Scientist: This site on a tetrapod tyrosine-protein phosphatase domain-containing protein poses a mixed chemical problem. A binder has to cover greasy side chains while accommodating nearby arginines and the exposed backbone of a loop.

The target is MPVQSWIMIQGTLPTLHPQGPLPSTVAGFWQMVWENGCVVIVMLTSLAENGVKQCYHYWPDEGSNLYHIYEVNLVSEHIWCEDFLVRSFYLKNLQTNETRTVTQFNFLNWNDQGVPASTRSLLDFRRKVNKCYKGRSCPVIVHCRQV

The starting minibinder is GDDDDDDDDLTEEILRDLKYYPQDVRLFIVILIELFKSAKKYAKKNNGKKAKKALKFLRKFFEEMIPEENDPEVARQAREAFKKLIKALEEFFQ

Predicted structure:
Amino acid sequence: MPVQSWIMIQGTLPTLHPQGPLPSTVAGFWQMVWENGCVVIVMLTSLAENGVKQCYHYWPDEGSNLYHIYEVNLVSEHIWCEDFLVRSFYLKNLQTNETRTVTQFNFLNWNDQGVPASTRSLLDFRRKVNKCYKGRSCPVIVHCRQV
Amino acid sequence: GDDDDDDDDLTEEILRDLKYYPQDVRLFIVILIELFKSAKKYAKKNNGKKAKKALKFLRKFFEEMIPEENDPEVARQAREAFKKLIKALEEFFQ
């Protein structure tokens, strides 16, 4: 029985809190990003902890990947501090030939069984995300680990 | 995951109400929920030391964030969500 991976609130612009996409739902994830005009993704997990996969790698390491009609290209990846990094993607709808920029804020040091090392780094992360989001009326996608 | 109904219902209720929160507080609420889940997970595993550590982190994060919210209504709504989560944790530890 599939568990609902996303929370979508029609007709509003709230912060979304879906689980991260799975290999079987990654095309649907990018479709949701596109259809809702989302330009910010907040990822509250690393891809792996101590060699254990925590989240599906739903973007390309280099170049581009195609997810149904959505082409995602990793444009940049910047480490802001040891606790989080920022990625930029070009997201292209191959049916309309339109391209959008999507920014991913990834908080890294929040293991499954614990808490971040510092409340200050988590506050700085929130401030950075809010600064990017300022003046925008589109939803923010927030996801955490698959399990 | 597991069917942990009561705690999932509280967090789902808060998440459904995100649309009524100002945008600048919504990520804060989501972060509070994730910290709540961490504290609950350790408590369910009978790891009282780690559960208390997670609860202390949650309180500290809230206490450090609230002074940065200049809008009184934002602060009030954040306190409301925080109180619901703390109440649920205190009941769970009993």
């Amino acid at each position: 029985m599939p568990v609902q991976s996303w929370i979508m609130i029609q007709g509003t612009l709230p912060t979304l809190h879906p689980q991260g996409p799975l290999p079987s739902t990654v095309a649907g994830f990018w479709q949701m990003v596109w259809e809702n005009g989302c330009v910010v993704i907040v990822m509250l997990t690393s891809l792996a902890e101590n060699g254990v996969k925590q989240c599906y790698h739903y973007w390309p390491d280099e170049g581009s990947n195609l997810y149904h009609i959505y082409e995602v290209n990793l444009v940049s990846e910047h480490i802001w501090c040891e606790d989080f990094l920022v990625r930029s993607f070009y997201l292209k709808n191959l049916q309309t030939n339109e391209t959008r920029t999507v920014t991913q804020f990834n908080f890294l040091n929040w293991n499954d069984q614990g808490v971040p090392a510092s409340t200050r780094s988590l506050l700085d992360f929130r401030r950075k995300v809010n600064k990017c989001y300022k003046g925008r009326s589109c939803p923010v996608i927030v996801h955490c680990r698959q399990v | 995951g597991d069917d942990d109904d009561d705690d999932d219902d509280l967090t789902e209720e808060i998440l459904r109400d995100l649309k009524y929160y100002p945008q600048d507080v919504r990520l804060f609420i989501v972060i509070l929920i994730e910290l709540f889940k961490s504290a609950k997970k350790y408590a369910k595993k009978n790891n009282g030391k780690k559960a208390k550590k997670a609860l202390k982190f949650l309180r500290k994060f809230f206490e450090e964030m609230i002074p940065e919210e200049n809008d009184p209504e934002v602060a009030r709504q954040a306190r409301e969500a925080f109180k619901k989560l703390i109440k649920a944790l205190e009941e769970f530890f009993q």

Colleague: Its second and third helices do most of the covering. The structures and outcomes here are all model predictions, so experiments might show different effects on binding. Each step makes substitutions in the parent, the best binder so far, and only an improvement replaces it.

Scientist: Binder E34 lies against target W110 and C144. What does E34K do?

Colleague: Predicted binding is essentially unchanged. The lysine meets target L44 and W110 but sits near the like charge of R145, so benefit and penalty may cancel.

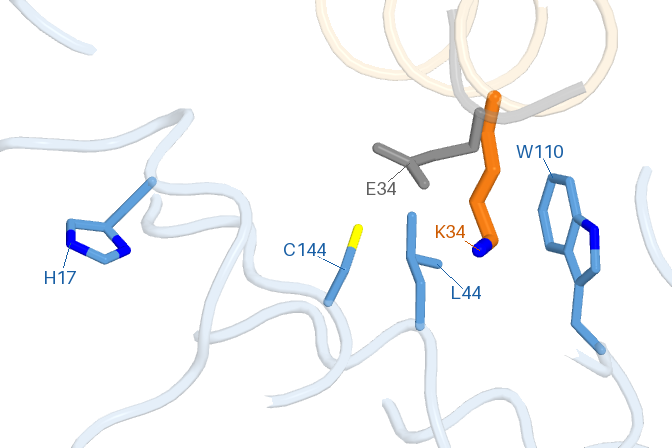
E34K beside target L44, W110 and C144, with the old side chain gray, the new one orange and target residues blue. In every panel, a dashed line is a polar contact in that particular model; the text counts only contacts that most of the models share.

Scientist: What about L18I, D24L, F57I and E69S? L18 has no regular partner. D24 makes backbone hydrogen bonds with target R126 and N130, F57 covers target V115, P116, S118, T119 and L122, and E69 pairs with R126.

Colleague: There is a large predicted loss. The model cannot place this binder reliably, so there are no new contacts to interpret and no way to single out a cause.

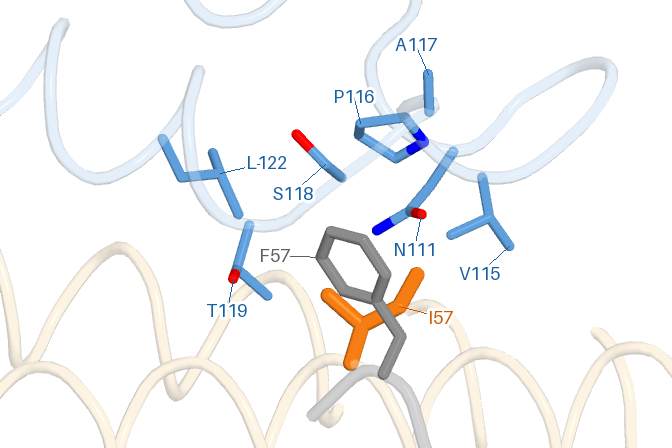
F57I with target V115, P116, S118, T119 and L122.

Scientist: Suppose L18I comes with F57M, K60D and E69D, where K60 rests on target T119?

Colleague: The modelled interface deteriorates sharply. D69 keeps the salt bridge and I18 grazes target L13, but M57 retains only target V115, D60 loses touch, and the binder shifts. Reduced coverage by the third helix may contribute.

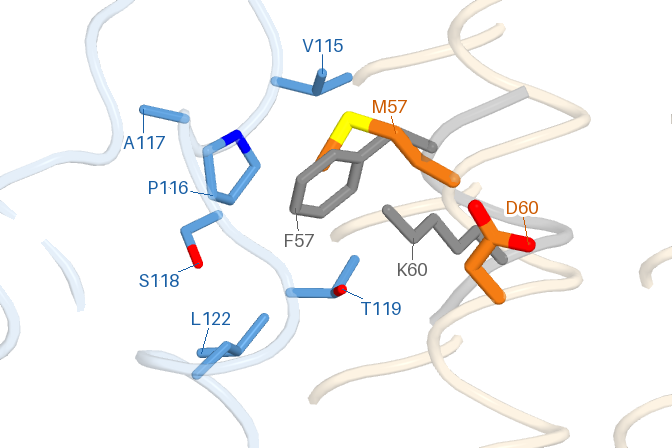
F57M and K60D near target V115, P116, T119 and L122.

Scientist: Binder K50 has no lasting contact with the target. How does K50M fare?

Colleague: It is predicted to weaken binding. The methionine just brushes target Q113, and binder R26 and S38 pick up contacts elsewhere. None of that explains the loss.

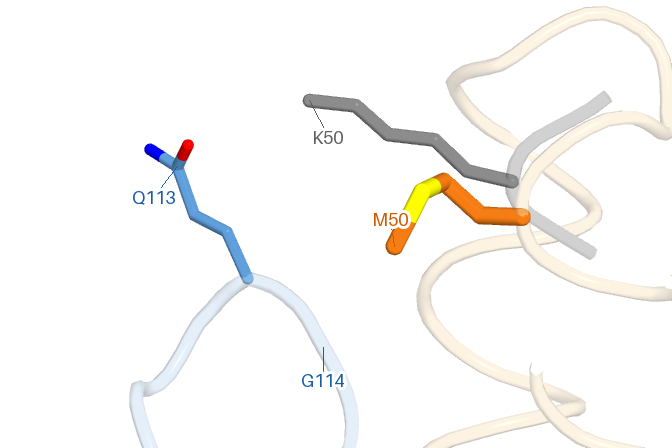
K50M near target Q113 and G114.

Scientist: And K45E, at a lysine that hydrogen-bonds to target Q113?

Colleague: Predicted binding stays about level, and the parent stands. The glutamate finds no partner, suggesting that the bond is worth little, as is common where water can take over.

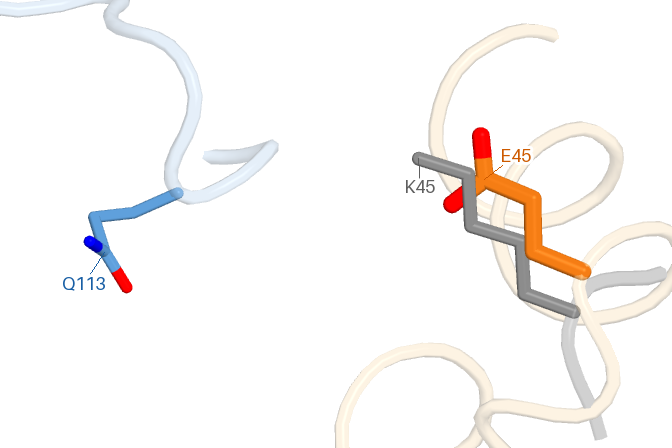
K45E beside target Q113.

Scientist: Take L27D, K41S, A54G and E64D. On the target, L27 touches R126 and V129, K41 pairs with D112, A54 grazes V115, and E64 hydrogen-bonds to T119.

Colleague: The predicted loss is severe, and no trustworthy arrangement emerges. Putting charge into a greasy contact is costly, and glycine tends to destabilize helices, but either explanation is conjecture here.

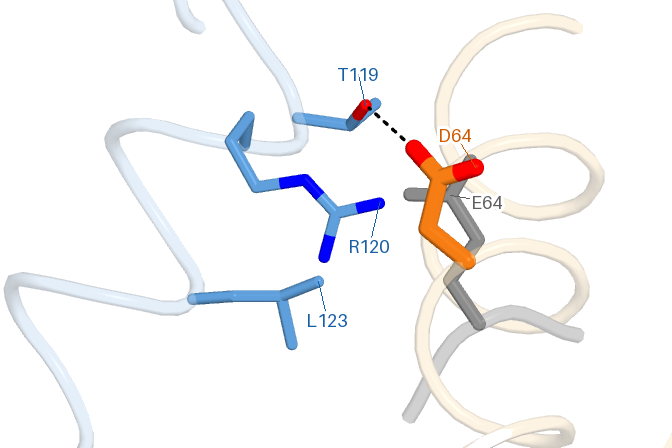
E64D with target T119, R120 and L123.

Scientist: How about L15F, Y42I, F57G and E64A? L15 skims target I9, and Y42 lies along target Q113 and G114, hydrogen-bonding to their backbone.

Colleague: Predicted binding is reduced. F15, I42 and G57 make no consistent contact, and A64 hardly reaches target T119. The binder shifts and its F61 takes over target V115 and P116, perhaps partly replacing the missing ring.

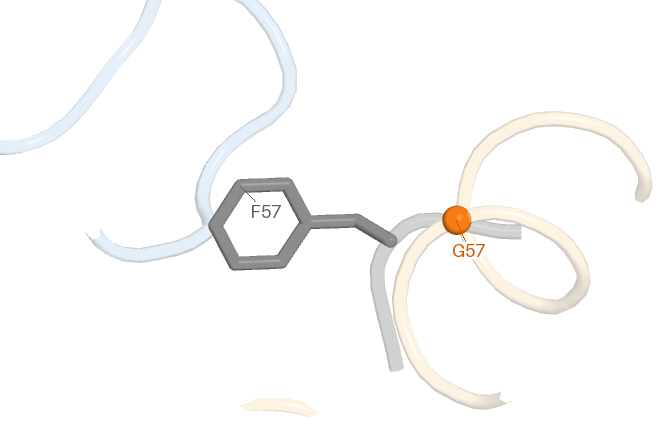
F57G, with the old binder laid onto the new pose and no target residue close enough to draw.

Scientist: What does F57L do alone, given that the ring spans target V115 to L122?

Colleague: The modelled interface deteriorates. Leucine keeps target V115, P116 and S118 but misses T119 and L122, and the binder moves, rearranging its hydrogen bonds to the loop. Being hydrophobic seems insufficient without the reach to join loop and helix.

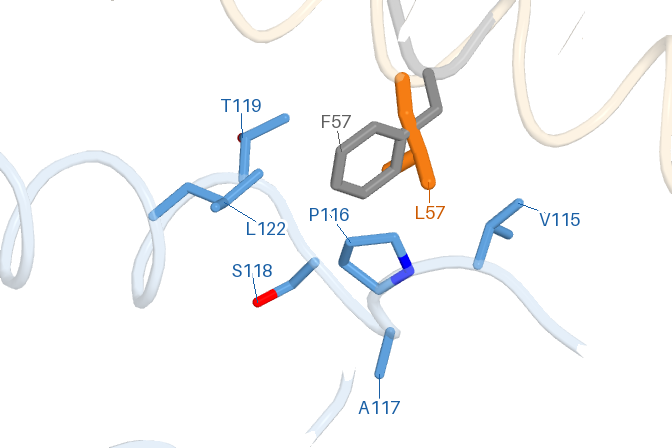
F57L among target V115, P116, S118, T119 and L122.

Scientist: Binder R26 has no settled partner. What happens with R26Q?

Colleague: Neither a predicted gain nor a loss stands out. Glutamine brushes target I9 and G11, while binder Q23 trades its hydrogen bond to target Y133 for one to the C138 backbone. This edge appears tolerant.

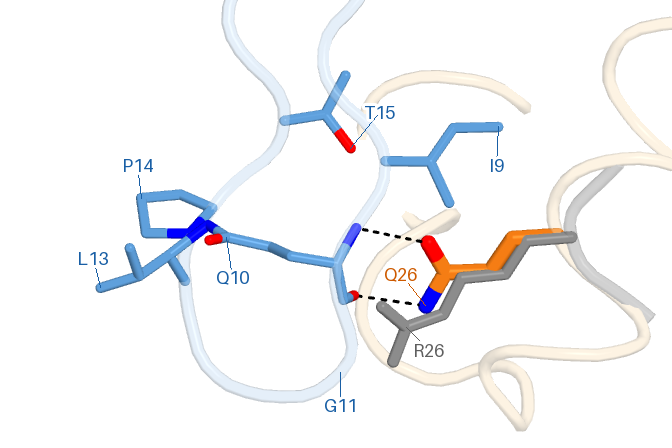
R26Q near target I9, Q10 and G11.

Scientist: Now combine R26Q with L15H, Q23M and F57T. Q23 both touches and hydrogen-bonds to target Y133.

Colleague: That is predicted to weaken binding. M23 lies against target Y133 and V140, H15 and Q26 are unengaged, and T57 holds only target V115 as the binder shifts. Losing the ring is a plausible cause, though it is not isolated.

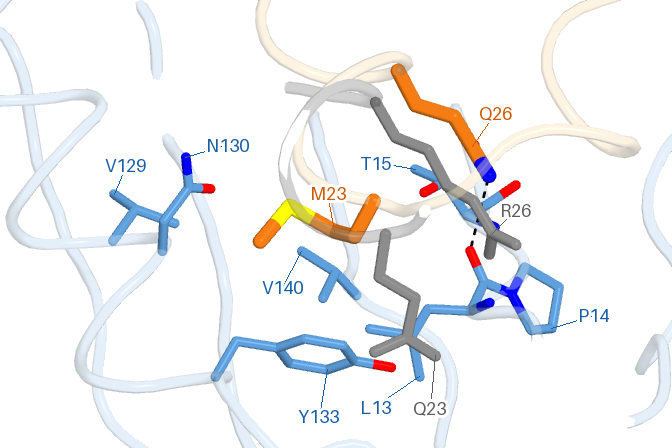
Q23M and R26Q with target L13, P14, Y133 and V140.

Scientist: What of D24S, I31M, I33L and E64Q? D24 and E64 make the hydrogen bonds already described, I31 sits against target W110 and L122, and I33 has no target partner.

Colleague: The modelled interface improves, and this becomes the parent. M31 keeps the old contacts and extends to target F125 and R126. S24 preserves the backbone bonds, Q64 keeps target T119 and adds L123, and L33 remains unengaged. The binder resettles, bringing its L27 onto target V142. A long, flexible methionine may fill the hydrophobic space better, but the credit belongs to the group.

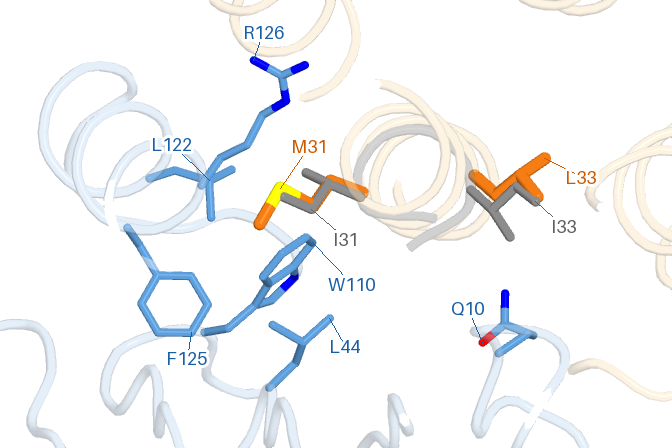
I31M and I33L with target W110, L122, F125 and R126.

Scientist: In that parent, F57 still spans target V115 to L122. What about F57W?

Colleague: Predicted binding is greatly reduced. Tryptophan keeps those contacts and even hydrogen-bonds to the target P116 backbone. However, the binder shifts: its S24 loses target N130, and its L27 loses target R126 and V142. The larger ring probably gains a local fit at the expense of the neighbouring helix.

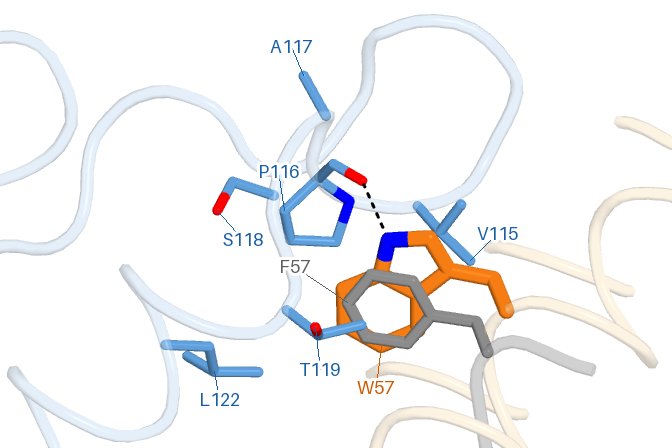
F57W among target V115, P116, S118, T119 and L122.

Scientist: And E34K in this parent, where E34 again touches target W110 and C144?

Colleague: This time it is predicted to strengthen binding, and it is carried forward. K34 lies against target W110 with no close approach to R145 evident, while binder S38 and K41 gain contacts with target Q113. The resettled binder may accommodate lysine better. The same substitution was neutral earlier, so its value depends on the surroundings.

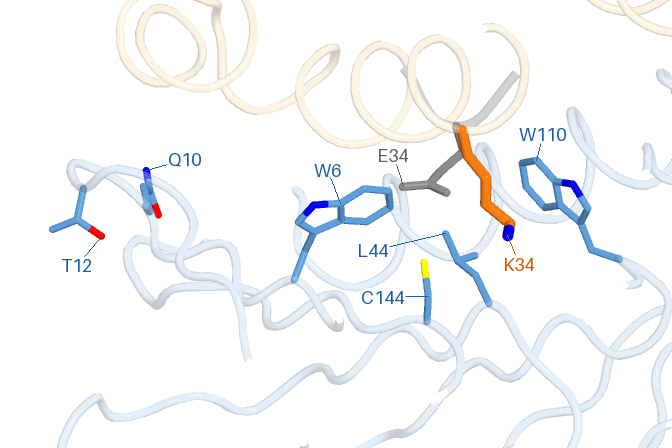
E34K with target W6, L44, W110 and C144.

Scientist: Consider L18N, M31F, K34T and M65E. L18 is still free, M31 and K34 share target W110, and M65 rests on target L123 and R126.

Colleague: The result is a large predicted loss. N18 stays free, T34 touches target L44 and W110, and E65 forms salt bridges with target R126 and R127. F31 reaches target V42 and L44 but leaves W110, and the shifted binder loses the backbone bonds at its S24. The new charge pairs apparently cannot offset the disruption.

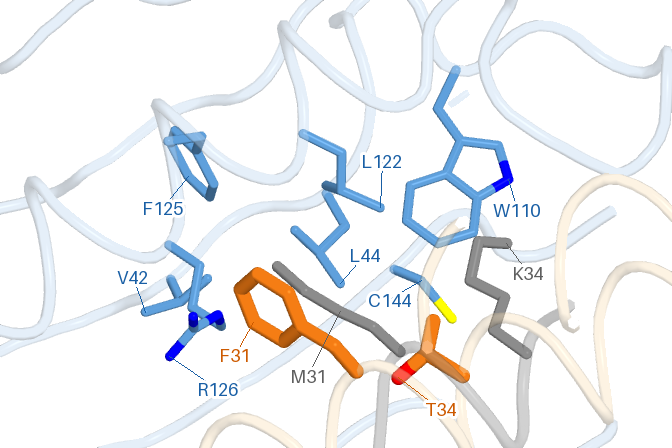
M31F and K34T with target V42, L44, W110 and F125.

Scientist: Binder L35 touches target W110 and V115. How does L35F compare?

Colleague: Predicted binding is reduced. The ring adds target P116 and L122, but binder M31 loses target R126 and binder S38 loses target Q113. The extra bulk may nudge these neighbours out of place.

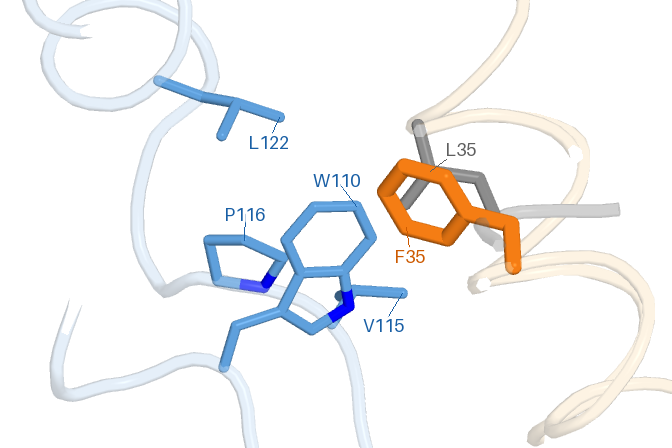
L35F among target W110, V115, P116 and L122.

Scientist: What about K34E, K53S, Q64R and E68L? On the target, K34 meets W110, Q64 meets T119 and L123, and E68 forms a salt bridge with R127. K53 has no regular partner.

Colleague: The modelled interface deteriorates badly. E34 touches target L44, W110 and C144, S53 stays free, and the binder shifts. R64 keeps the old contacts but approaches target R120, while L68 only skims target R127. Adding positive charge and removing an acid beside these arginines probably hurts, on top of undoing the lysine's predicted gain.

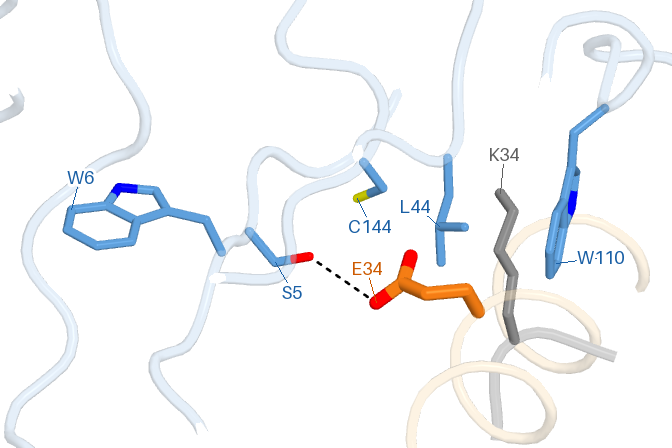
K34E with target W6, L44, W110 and C144.

Scientist: And R26K, V30I, L35A and E68I? R26 now grazes target I9 and Q10, V30 touches target W6, and L35 and E68 sit as before.

Colleague: Together they are predicted to weaken binding. K26 meets target I9, and I30 meets target I7, I9 and V142. But A35 scarcely reaches target W110 and V115, and I68 disengages. The added peripheral contact seems not to repay the lost packing and salt bridge.

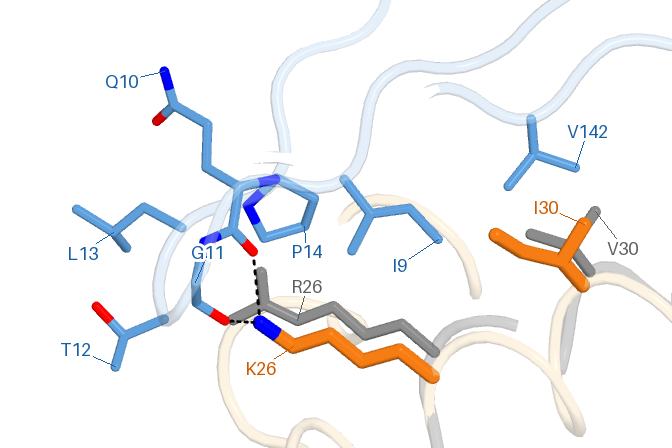
R26K and V30I near target I9, Q10 and V142.

Scientist: How do S24T, R26H, M31W and K41L fare? On the target, S24 bonds to R126 and N130, R26 grazes I9, M31 reaches from W110 to R126, and K41 lies against Q113.

Colleague: Predicted binding falls steeply. H26 touches target I9 and L41 keeps target Q113, but T24 disengages and W31 gives up target W110 and L122. Binder L27 and F28 also lose target R126. As with phenylalanine at 31, a rigid ring may fit poorly, though neither appears on its own.

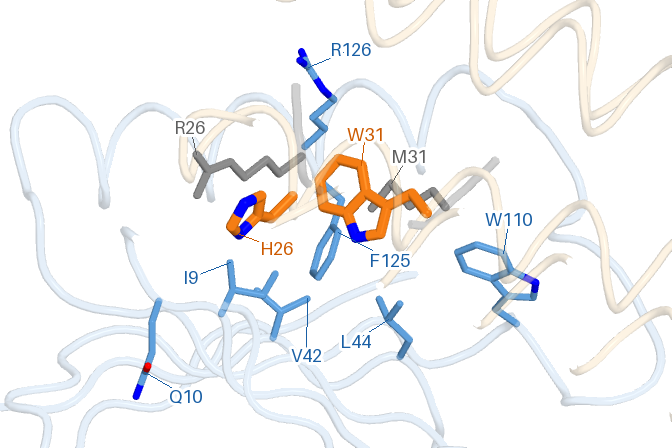
M31W and R26H with target I9, W110, F125 and R126.

Scientist: Which design comes out best overall?

Colleague: The one carrying D24S, I31M, I33L, E64Q and E34K. Its predicted binding is improved over the start, and the model is confident of the interface.

Its sequence is GDDDDDDDDLTEEILRDLKYYPQSVRLFIVMLLKLFKSAKKYAKKNNGKKAKKALKFLRKFFEQMIPEENDPEVARQAREAFKKLIKALEEFFQ

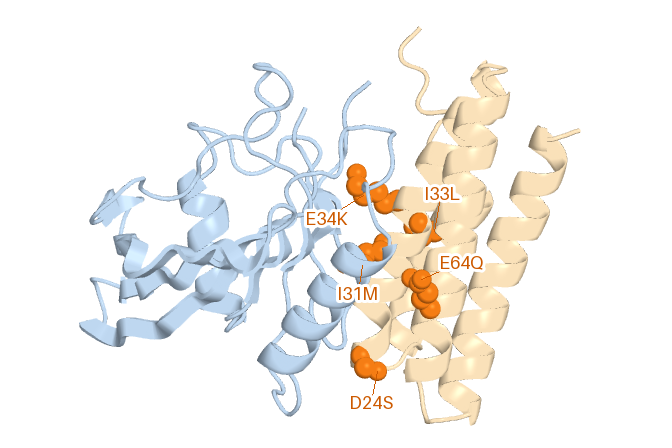
The final complex, with the target pale blue, the binder pale orange and side chains that differ from the start as orange spheres.

Scientist: So what does this target want from a binder?

Colleague: The predictions favor a closely fitted hydrophobic core of binder L27, F28, M31, L35, F57, F61 and M65, covering target W110, V115, L122, L123 and the stalk of R126. The clearest preferences are phenylalanine at 57, where smaller and larger side chains both fare worse, and leucine over phenylalanine at 35. Flexible methionine at 31 looks suitable, on less direct evidence.

Around that core, the best design has a small S24 making backbone bonds to target R126 and N130, K34 against target W110, polar S38 and Y42 bonding to the loop backbone, neutral Q64 at target T119, and acidic E68 facing target R127. Binder positions 26 and 45 tolerate the polar replacements made singly. The things to avoid appear to be charge in the greasy core, added positive charge near the target's arginines, and bulk that wins local contacts while unseating the rest of the interface.